Engineer: The target is an HPt domain-containing protein from Halieaceae: MILGKFRAEIAGDIAALGELAASGDPEPIRALAHRLKGTCSNAQAMPISNVAKLLQTAMAAGDMSQAPGLINALQLERESLEQYLADKGL

The starting nanobody, numbered sequentially along its chain, is: QVQLQESGGGLVQAGGSLRLSCAASGSISGINAMGWYRQAPGKQRELVAVIARSFPYYADSVKGRFTISRDNAKNTVYLQMDSLRPEDTAVYYCNAVRSGSPPQQYWGQGTQVTVSS

Predicted starting complex, target first:
Amino acid sequence: MILGKFRAEIAGDIAALGELAASGDPEPIRALAHRLKGTCSNAQAMPISNVAKLLQTAMAAGDMSQAPGLINALQLERESLEQYLADKGL
Amino acid sequence: QVQLQESGGGLVQAGGSLRLSCAASGSISGINAMGWYRQAPGKQRELVAVIARSFPYYADSVKGRFTISRDNAKNTVYLQMDSLRPEDTAVYYCNAVRSGSPPQQYWGQGTQVTVSS
Repeated sequence: MILGKFRAEIAGDIAALGELAASGDPEPIRALAHRLKGTCSNAQAMPISNVAKLLQTAMAAGDMSQAPGLINALQLERESLEQYLADKGL
Repeated sequence: QVQLQESGGGLVQAGGSLRLSCAASGSISGINAMGWYRQAPGKQRELVAVIARSFPYYADSVKGRFTISRDNAKNTVYLQMDSLRPEDTAVYYCNAVRSGSPPQQYWGQGTQVTVSS
């Protein structure tokens, strides 16, 4: 129940980051990355949280060149989390 | 080609409200983020709000006063503007981003919002 809402929320946030990256504005990406970092840190999903922190930092500096790679890294870490949960029967 | 049709602009007294609408039509497959920019005379166009999936973002100057929302079934984005101030006076432009390599941006023709004191 709570875990299912968390999983849906981070999946939605990463998809939204992909949509925002196409617009070329770093500030909306920074704001969402900041939120995702906090959400994942509170849930102890630290691999995702650490990549979100890198994305937040890059966007705060206006470095849009890092956005595609870091967003892809977020997706890969989310997939790893999903596999870990599936292995645990969750 | 994507066509964006804005509506809802006009003249309003300070403290008042307006609701802008922007409907997307044409080759709308692949439309990602949609949003609103504004340009006052003699100033650069600035981002007001953008929505991607269910995530809204607002410029600091409008936080708490403006609300962006989207009806995906209608491919329409809305901007509810409350507690309007004279400094909100501008032409408001709808924006949509289509996924691709490179991504393509589309703009409406703009709708005038004038806030009198």

Analyst: All structures and outcomes here are computed, not measured.

Engineer: Do R53→K in CDR2 and P103→W in CDR3 make the binder stick better?

Analyst: No, predicted binding is far worse. R53 lies against target A15, A16 and E19, with a backbone hydrogen bond to E19, while P103 touches target A22. The mutant cannot be placed reliably, and either swap could be responsible. The starting sequence remains the working design.

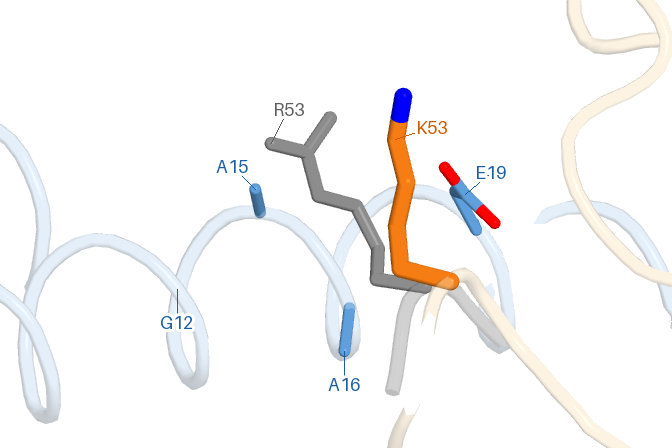
R53→K overlaid on the earlier pose near target A15, A16 and E19, with the old side chain gray, the new one orange and target residues blue. Dashes in these pictures mark polar contacts in a single prediction; only those that persist from model to model count as bonds in the text.

Engineer: Does F55→Y, in CDR2, damage binding?

Analyst: It does, severely, in the prediction. F55 nestles among target L20, A31, L32 and R35, and with tyrosine no dependable pose emerges. This mostly greasy patch may lack room or a partner for the added hydroxyl.

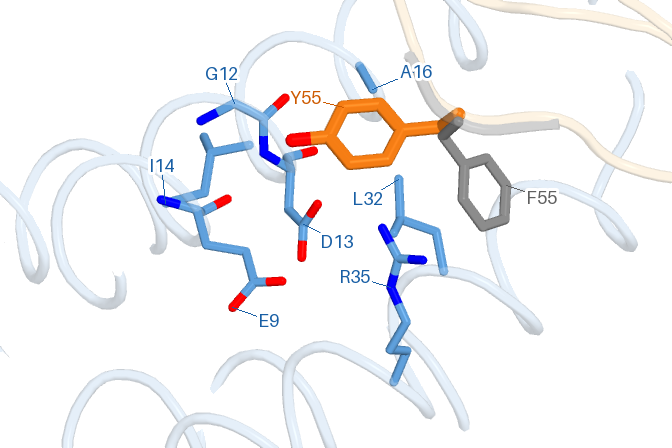
F55→Y overlaid on the earlier pose near target D13, A16, L32 and R35.

Engineer: Is A52→G, also in CDR2, likely to be harmful?

Analyst: Yes, likely very harmful. A52 touches target A16, E19 and L20, whereas the mutant has no convincing placement. Glycine removes a methyl group and frees the backbone, which may loosen the fit.

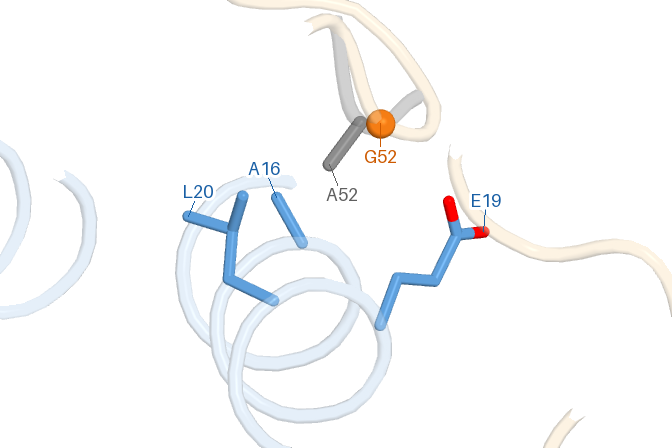
A52→G overlaid on the earlier pose beside target A16, E19 and L20.

Engineer: Evaluate F55→P: better binder, worse, or equivalent?

Analyst: Far worse, as modelled, with no trustworthy pose. Proline probably cannot fill the phenyl ring's space between target L20 and L32, and it may distort the loop.

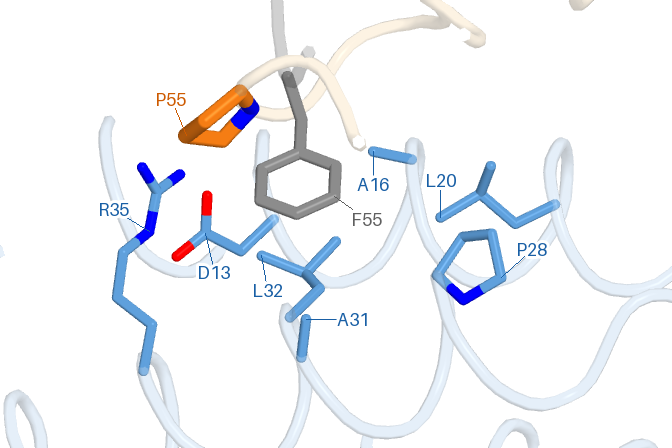
F55→P overlaid on the earlier pose near target L20, A31, L32 and R35.

Engineer: Do F55→Q and Y57→W, both in CDR2, improve binding?

Analyst: No, computed binding drops sharply and the pose becomes uncertain. Y57 normally covers target E27, P28 and A31. Tryptophan is bulkier there, while glutamine brings a polar amide to F55's greasy site. Their effects cannot be separated.

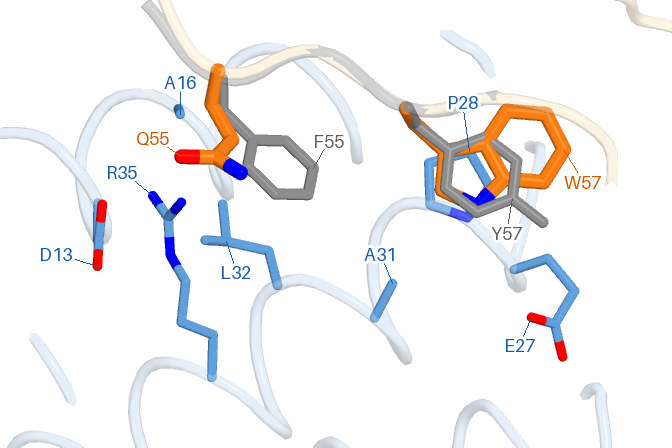
F55→Q and Y57→W overlaid on the earlier pose near target E27, P28, A31, L32 and R35.

Engineer: Assess whether A33→T in CDR1 with S54→T in CDR2 damages binding.

Analyst: It doesn't; predicted binding improves greatly, and this becomes the working design. T33 keeps alanine's contact with target E19 and adds a hydrogen bond, a natural job for a hydroxyl beside a carboxylate. Position 54 has no steady contact before or after. Binder V97 and P103 now touch E19 as N32 and A52 leave it. The new bond plausibly helps, though neither swap is isolated.

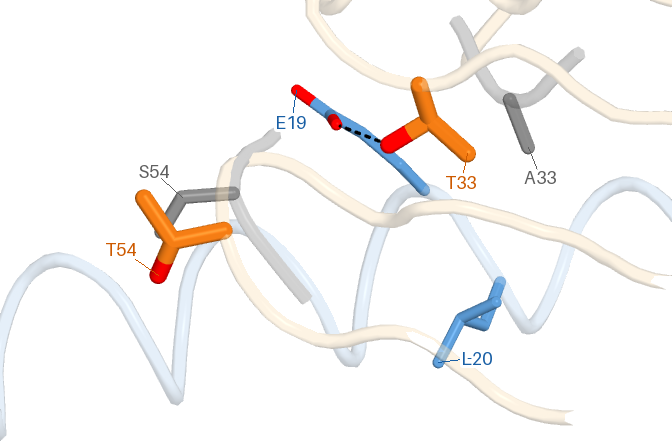
A33→T and S54→T, shown with target E19 and L20.

Engineer: Is F55→L likely to hurt?

Analyst: Yes, a large loss is expected. In the working design F55 rests against target A31, L32 and R35, and the leucine mutant finds no reliable position. Hydrophobicity alone seems insufficient, so the ring's flat shape probably matters.

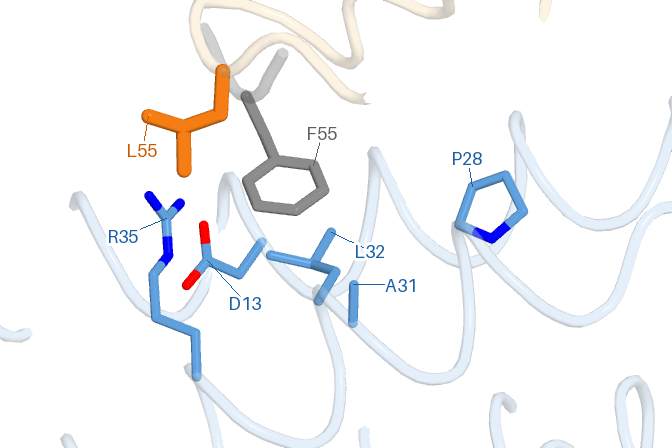
F55→L overlaid on the earlier pose near target A31, L32 and R35.

Engineer: How does Y57→R with Q105→S, in CDR3, compare?

Analyst: It is predicted to bind far worse, and its placement is unresolved. Arginine replaces the ring lying over target E27, P28 and A31. Serine may be too short for Q105's hydrogen bond to the backbone of target A22. Either could matter, but offering a positive charge near E27 does not rescue the pair.

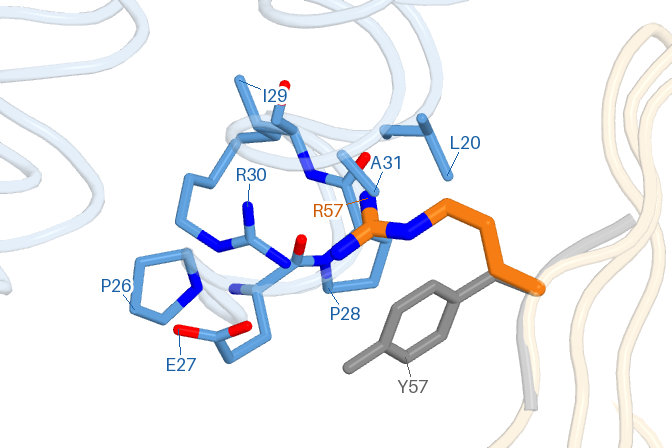
Y57→R overlaid on the earlier pose near target E27, P28 and A31.

Engineer: Do S29→F and T33→A, both in CDR1, make it stick better?

Analyst: No, modelled binding is much weaker. Neither residue at 29 steadily touches the target. A33 still meets target E19 but loses the hydrogen bond, and contacts from binder P103 to E19 and from Q105 to target A22 also drop out. That fits a useful role for threonine's hydroxyl, although F29 could contribute to the loss.

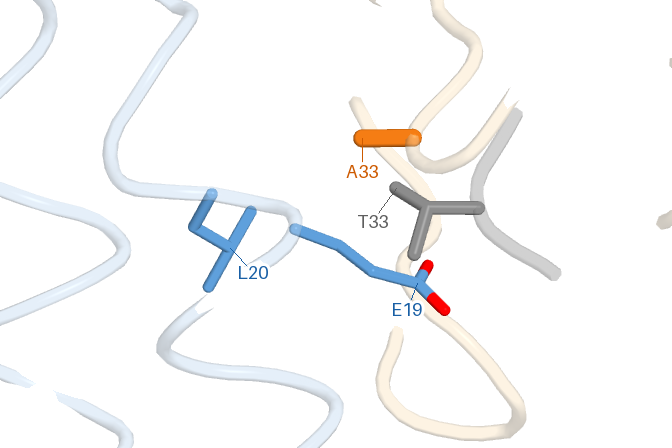
T33→A beside target E19 and L20.

Engineer: Does Y57→S with P103→G damage binding?

Analyst: It does; predicted binding suffers badly, with no credible pose. Y57 covers target E27, P28 and A31, and P103 meets target E19 and A22. Both replacements offer less surface, and glycine may also slacken CDR3. Their shares are unknown.

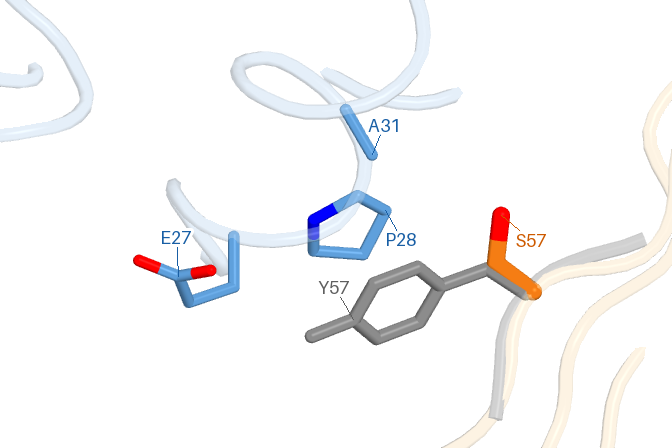
Y57→S overlaid on the earlier pose near target E27, P28 and A31.

Engineer: Is P103→L alone likely to be harmful?

Analyst: Yes, very likely, and the predicted loss is large. Where proline sits against target E19 and A22, leucine leaves the complex poorly defined. Proline's compactness or its restraint on the loop may be needed, which would also fit the tryptophan and glycine mutants.

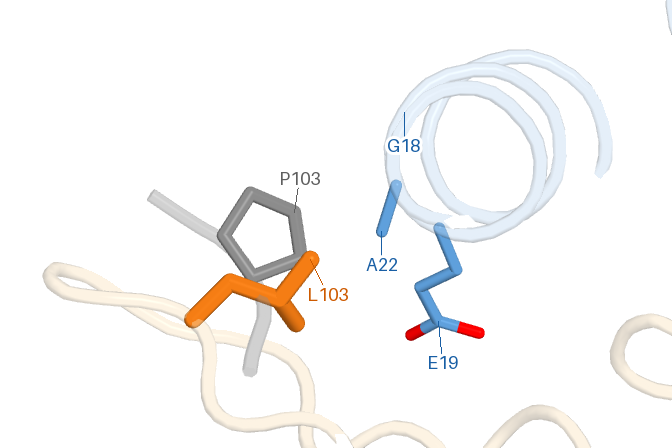
P103→L overlaid on the earlier pose near target G18, E19 and A22.

Engineer: Evaluate A52→V with V97→G, in CDR3.

Analyst: A worse binder, by prediction. V52 touches target L20 as alanine does, but G97 only grazes target E19, which valine contacts properly. Binder N32 gains contacts with target A16 and E19, while V50 loses target L20 and F55 loses target A31 and L32. Extra bulk at 52 or a gap at 97 could be shifting the fit.

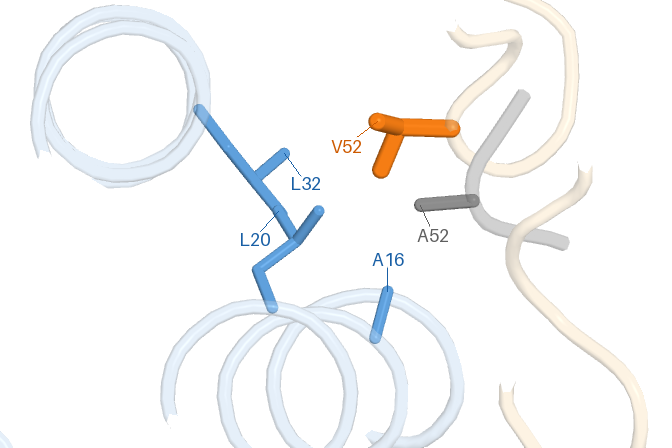
A52→V near target A16, L20 and L32.

Engineer: Do I28→T in CDR1 and V97→I make the binder stick better?

Analyst: Yes, predicted binding improves, and both carry into the working design. Position 28 makes no steady contact either way. I97 leans on target E19 like valine, with one more carbon. Framework L47 gains target D25, while T33 loses its nonpolar contact with E19. Isoleucine may fill the space better, but the contacts do not settle which swap helps.

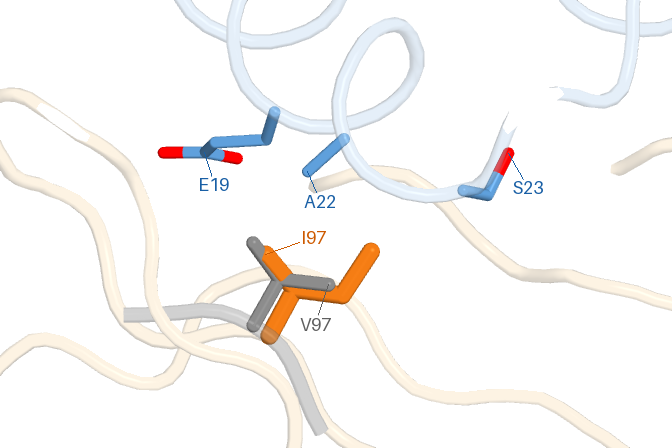
V97→I near target E19, A22 and S23.

Engineer: Assess whether I97→N with P102→V, both in CDR3, does damage.

Analyst: It does; computed binding falls steeply and no firm pose remains. Asparagine replaces the hydrophobic surface against target E19 with a polar group. P102 has no steady target contact but may shape the loop, so either swap could be at fault.

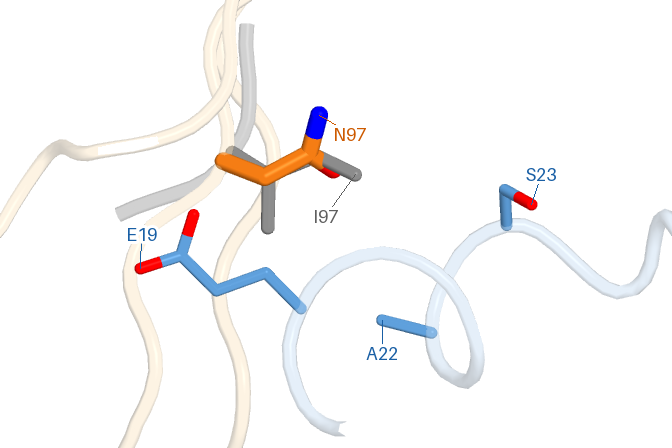
I97→N near target E19, A22 and S23.

Engineer: Is R53→K by itself likely to be harmful?

Analyst: Yes, likely very harmful, leaving no dependable placement. R53 now runs along target G12, A15 and A16 and forms a salt bridge with target E19. Lysine keeps the charge, so arginine's reach and broad hydrogen-bonding tip seem to matter too.

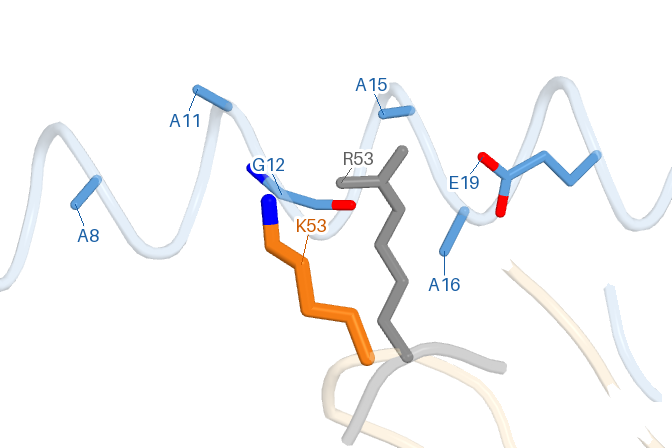
R53→K overlaid on the earlier pose near target G12, A15, A16 and E19.

Engineer: Evaluate P56→I, in CDR2: better, worse, or equivalent?

Analyst: Better, as predicted, so it joins the working design. Neither residue steadily touches the target, but the neighbours respond. T54 gains a hydrogen bond to target R35, and F55 adds target L20 and P28. Binder V50 loses P28, and Q105 loses some contact with target A22. Removing proline's constraint may let CDR2 seat more closely.

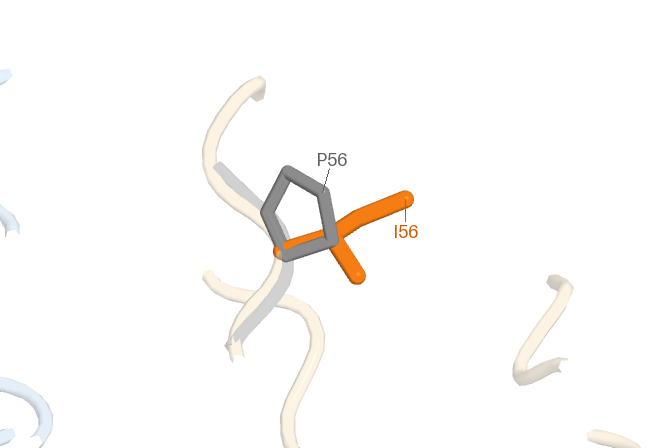
P56→I, with no target residue close enough to be drawn.

Engineer: Does F55→E improve binding?

Analyst: No, predicted binding is far worse, and the pose is undetermined. F55 now contacts target L20, P28, A31, L32 and R35. Glutamate could in principle pair with R35, but trading the ring for a charge among nonpolar residues probably costs more.

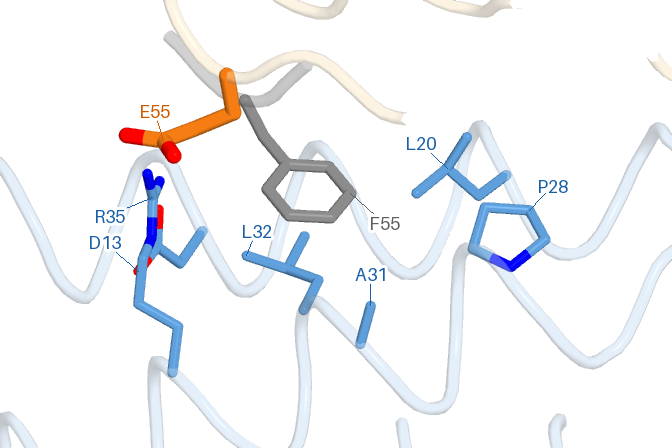
F55→E overlaid on the earlier pose near target L20, P28, A31, L32 and R35.

Engineer: Does A52→Y with I97→L damage binding?

Analyst: It does, heavily, in the prediction. Alanine touches target L20, whereas Y52 reaches target G12, D13, A16 and L32, hydrogen bonding to D13 and the backbone of G12. L97 still meets target E19, and binder N32 and P103 gain contact there. However, R53 loses target G12 and A15, and V50 loses L20. The large ring may displace useful neighbours despite its new contacts, though leucine's part is not isolated.

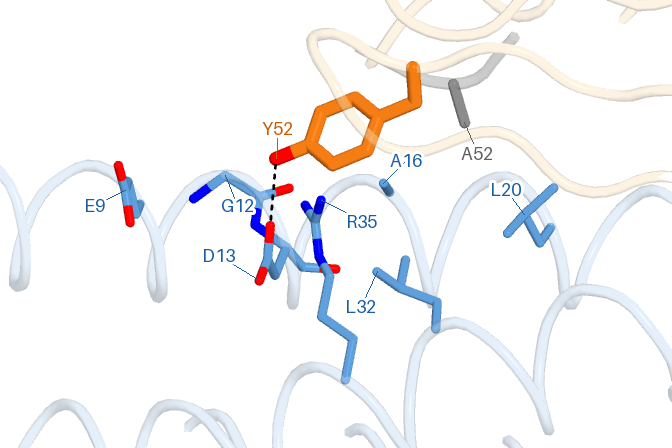
A52→Y among target G12, D13, A16, L20 and L32.

Engineer: Which design comes out best overall?

Analyst: The one carrying I28→T, A33→T, S54→T, P56→I and V97→I. It is predicted to bind far better than the start, with a confidently modelled interface.

Its sequence is: QVQLQESGGGLVQAGGSLRLSCAASGSTSGINTMGWYRQAPGKQRELVAVIARTFIYYADSVKGRFTISRDNAKNTVYLQMDSLRPEDTAVYYCNAIRSGSPPQQYWGQGTQVTVSS

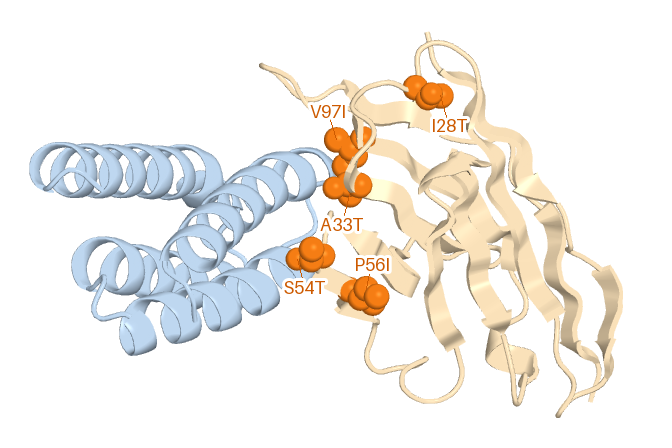
The whole final complex, with the target pale blue, the binder pale orange and side chains that differ from the start as orange spheres.

Engineer: What does this target want from a binder?

Analyst: The predictions favor two features on its largely helical face. One is a polar cluster around target E19, with a salt bridge from binder R53, hydrogen bonds from T33 and S99, and the branched hydrophobic I97 alongside. The other is close nonpolar contact across target L20, P28, A31 and L32. That calls for phenylalanine at binder 55, supported by L47, V50, a small alanine at 52 and Y57, although Y57 is only ever changed alongside another swap.

At the edges, the models favor T54 bonding to target R35, and compact P103 and long, polar Q105 at target A22. They also prefer isoleucine to proline at binder 56, apparently for loop shape.

They argue against replacing F55 or P103, against lysine at 53 and against glycine at 52. Mutants with more bulk at 52, or with glycine, asparagine or leucine at 97, also fare worse, though each carries a second swap. Similar chemistry is no guarantee here, since even tyrosine for F55 brings a large predicted loss.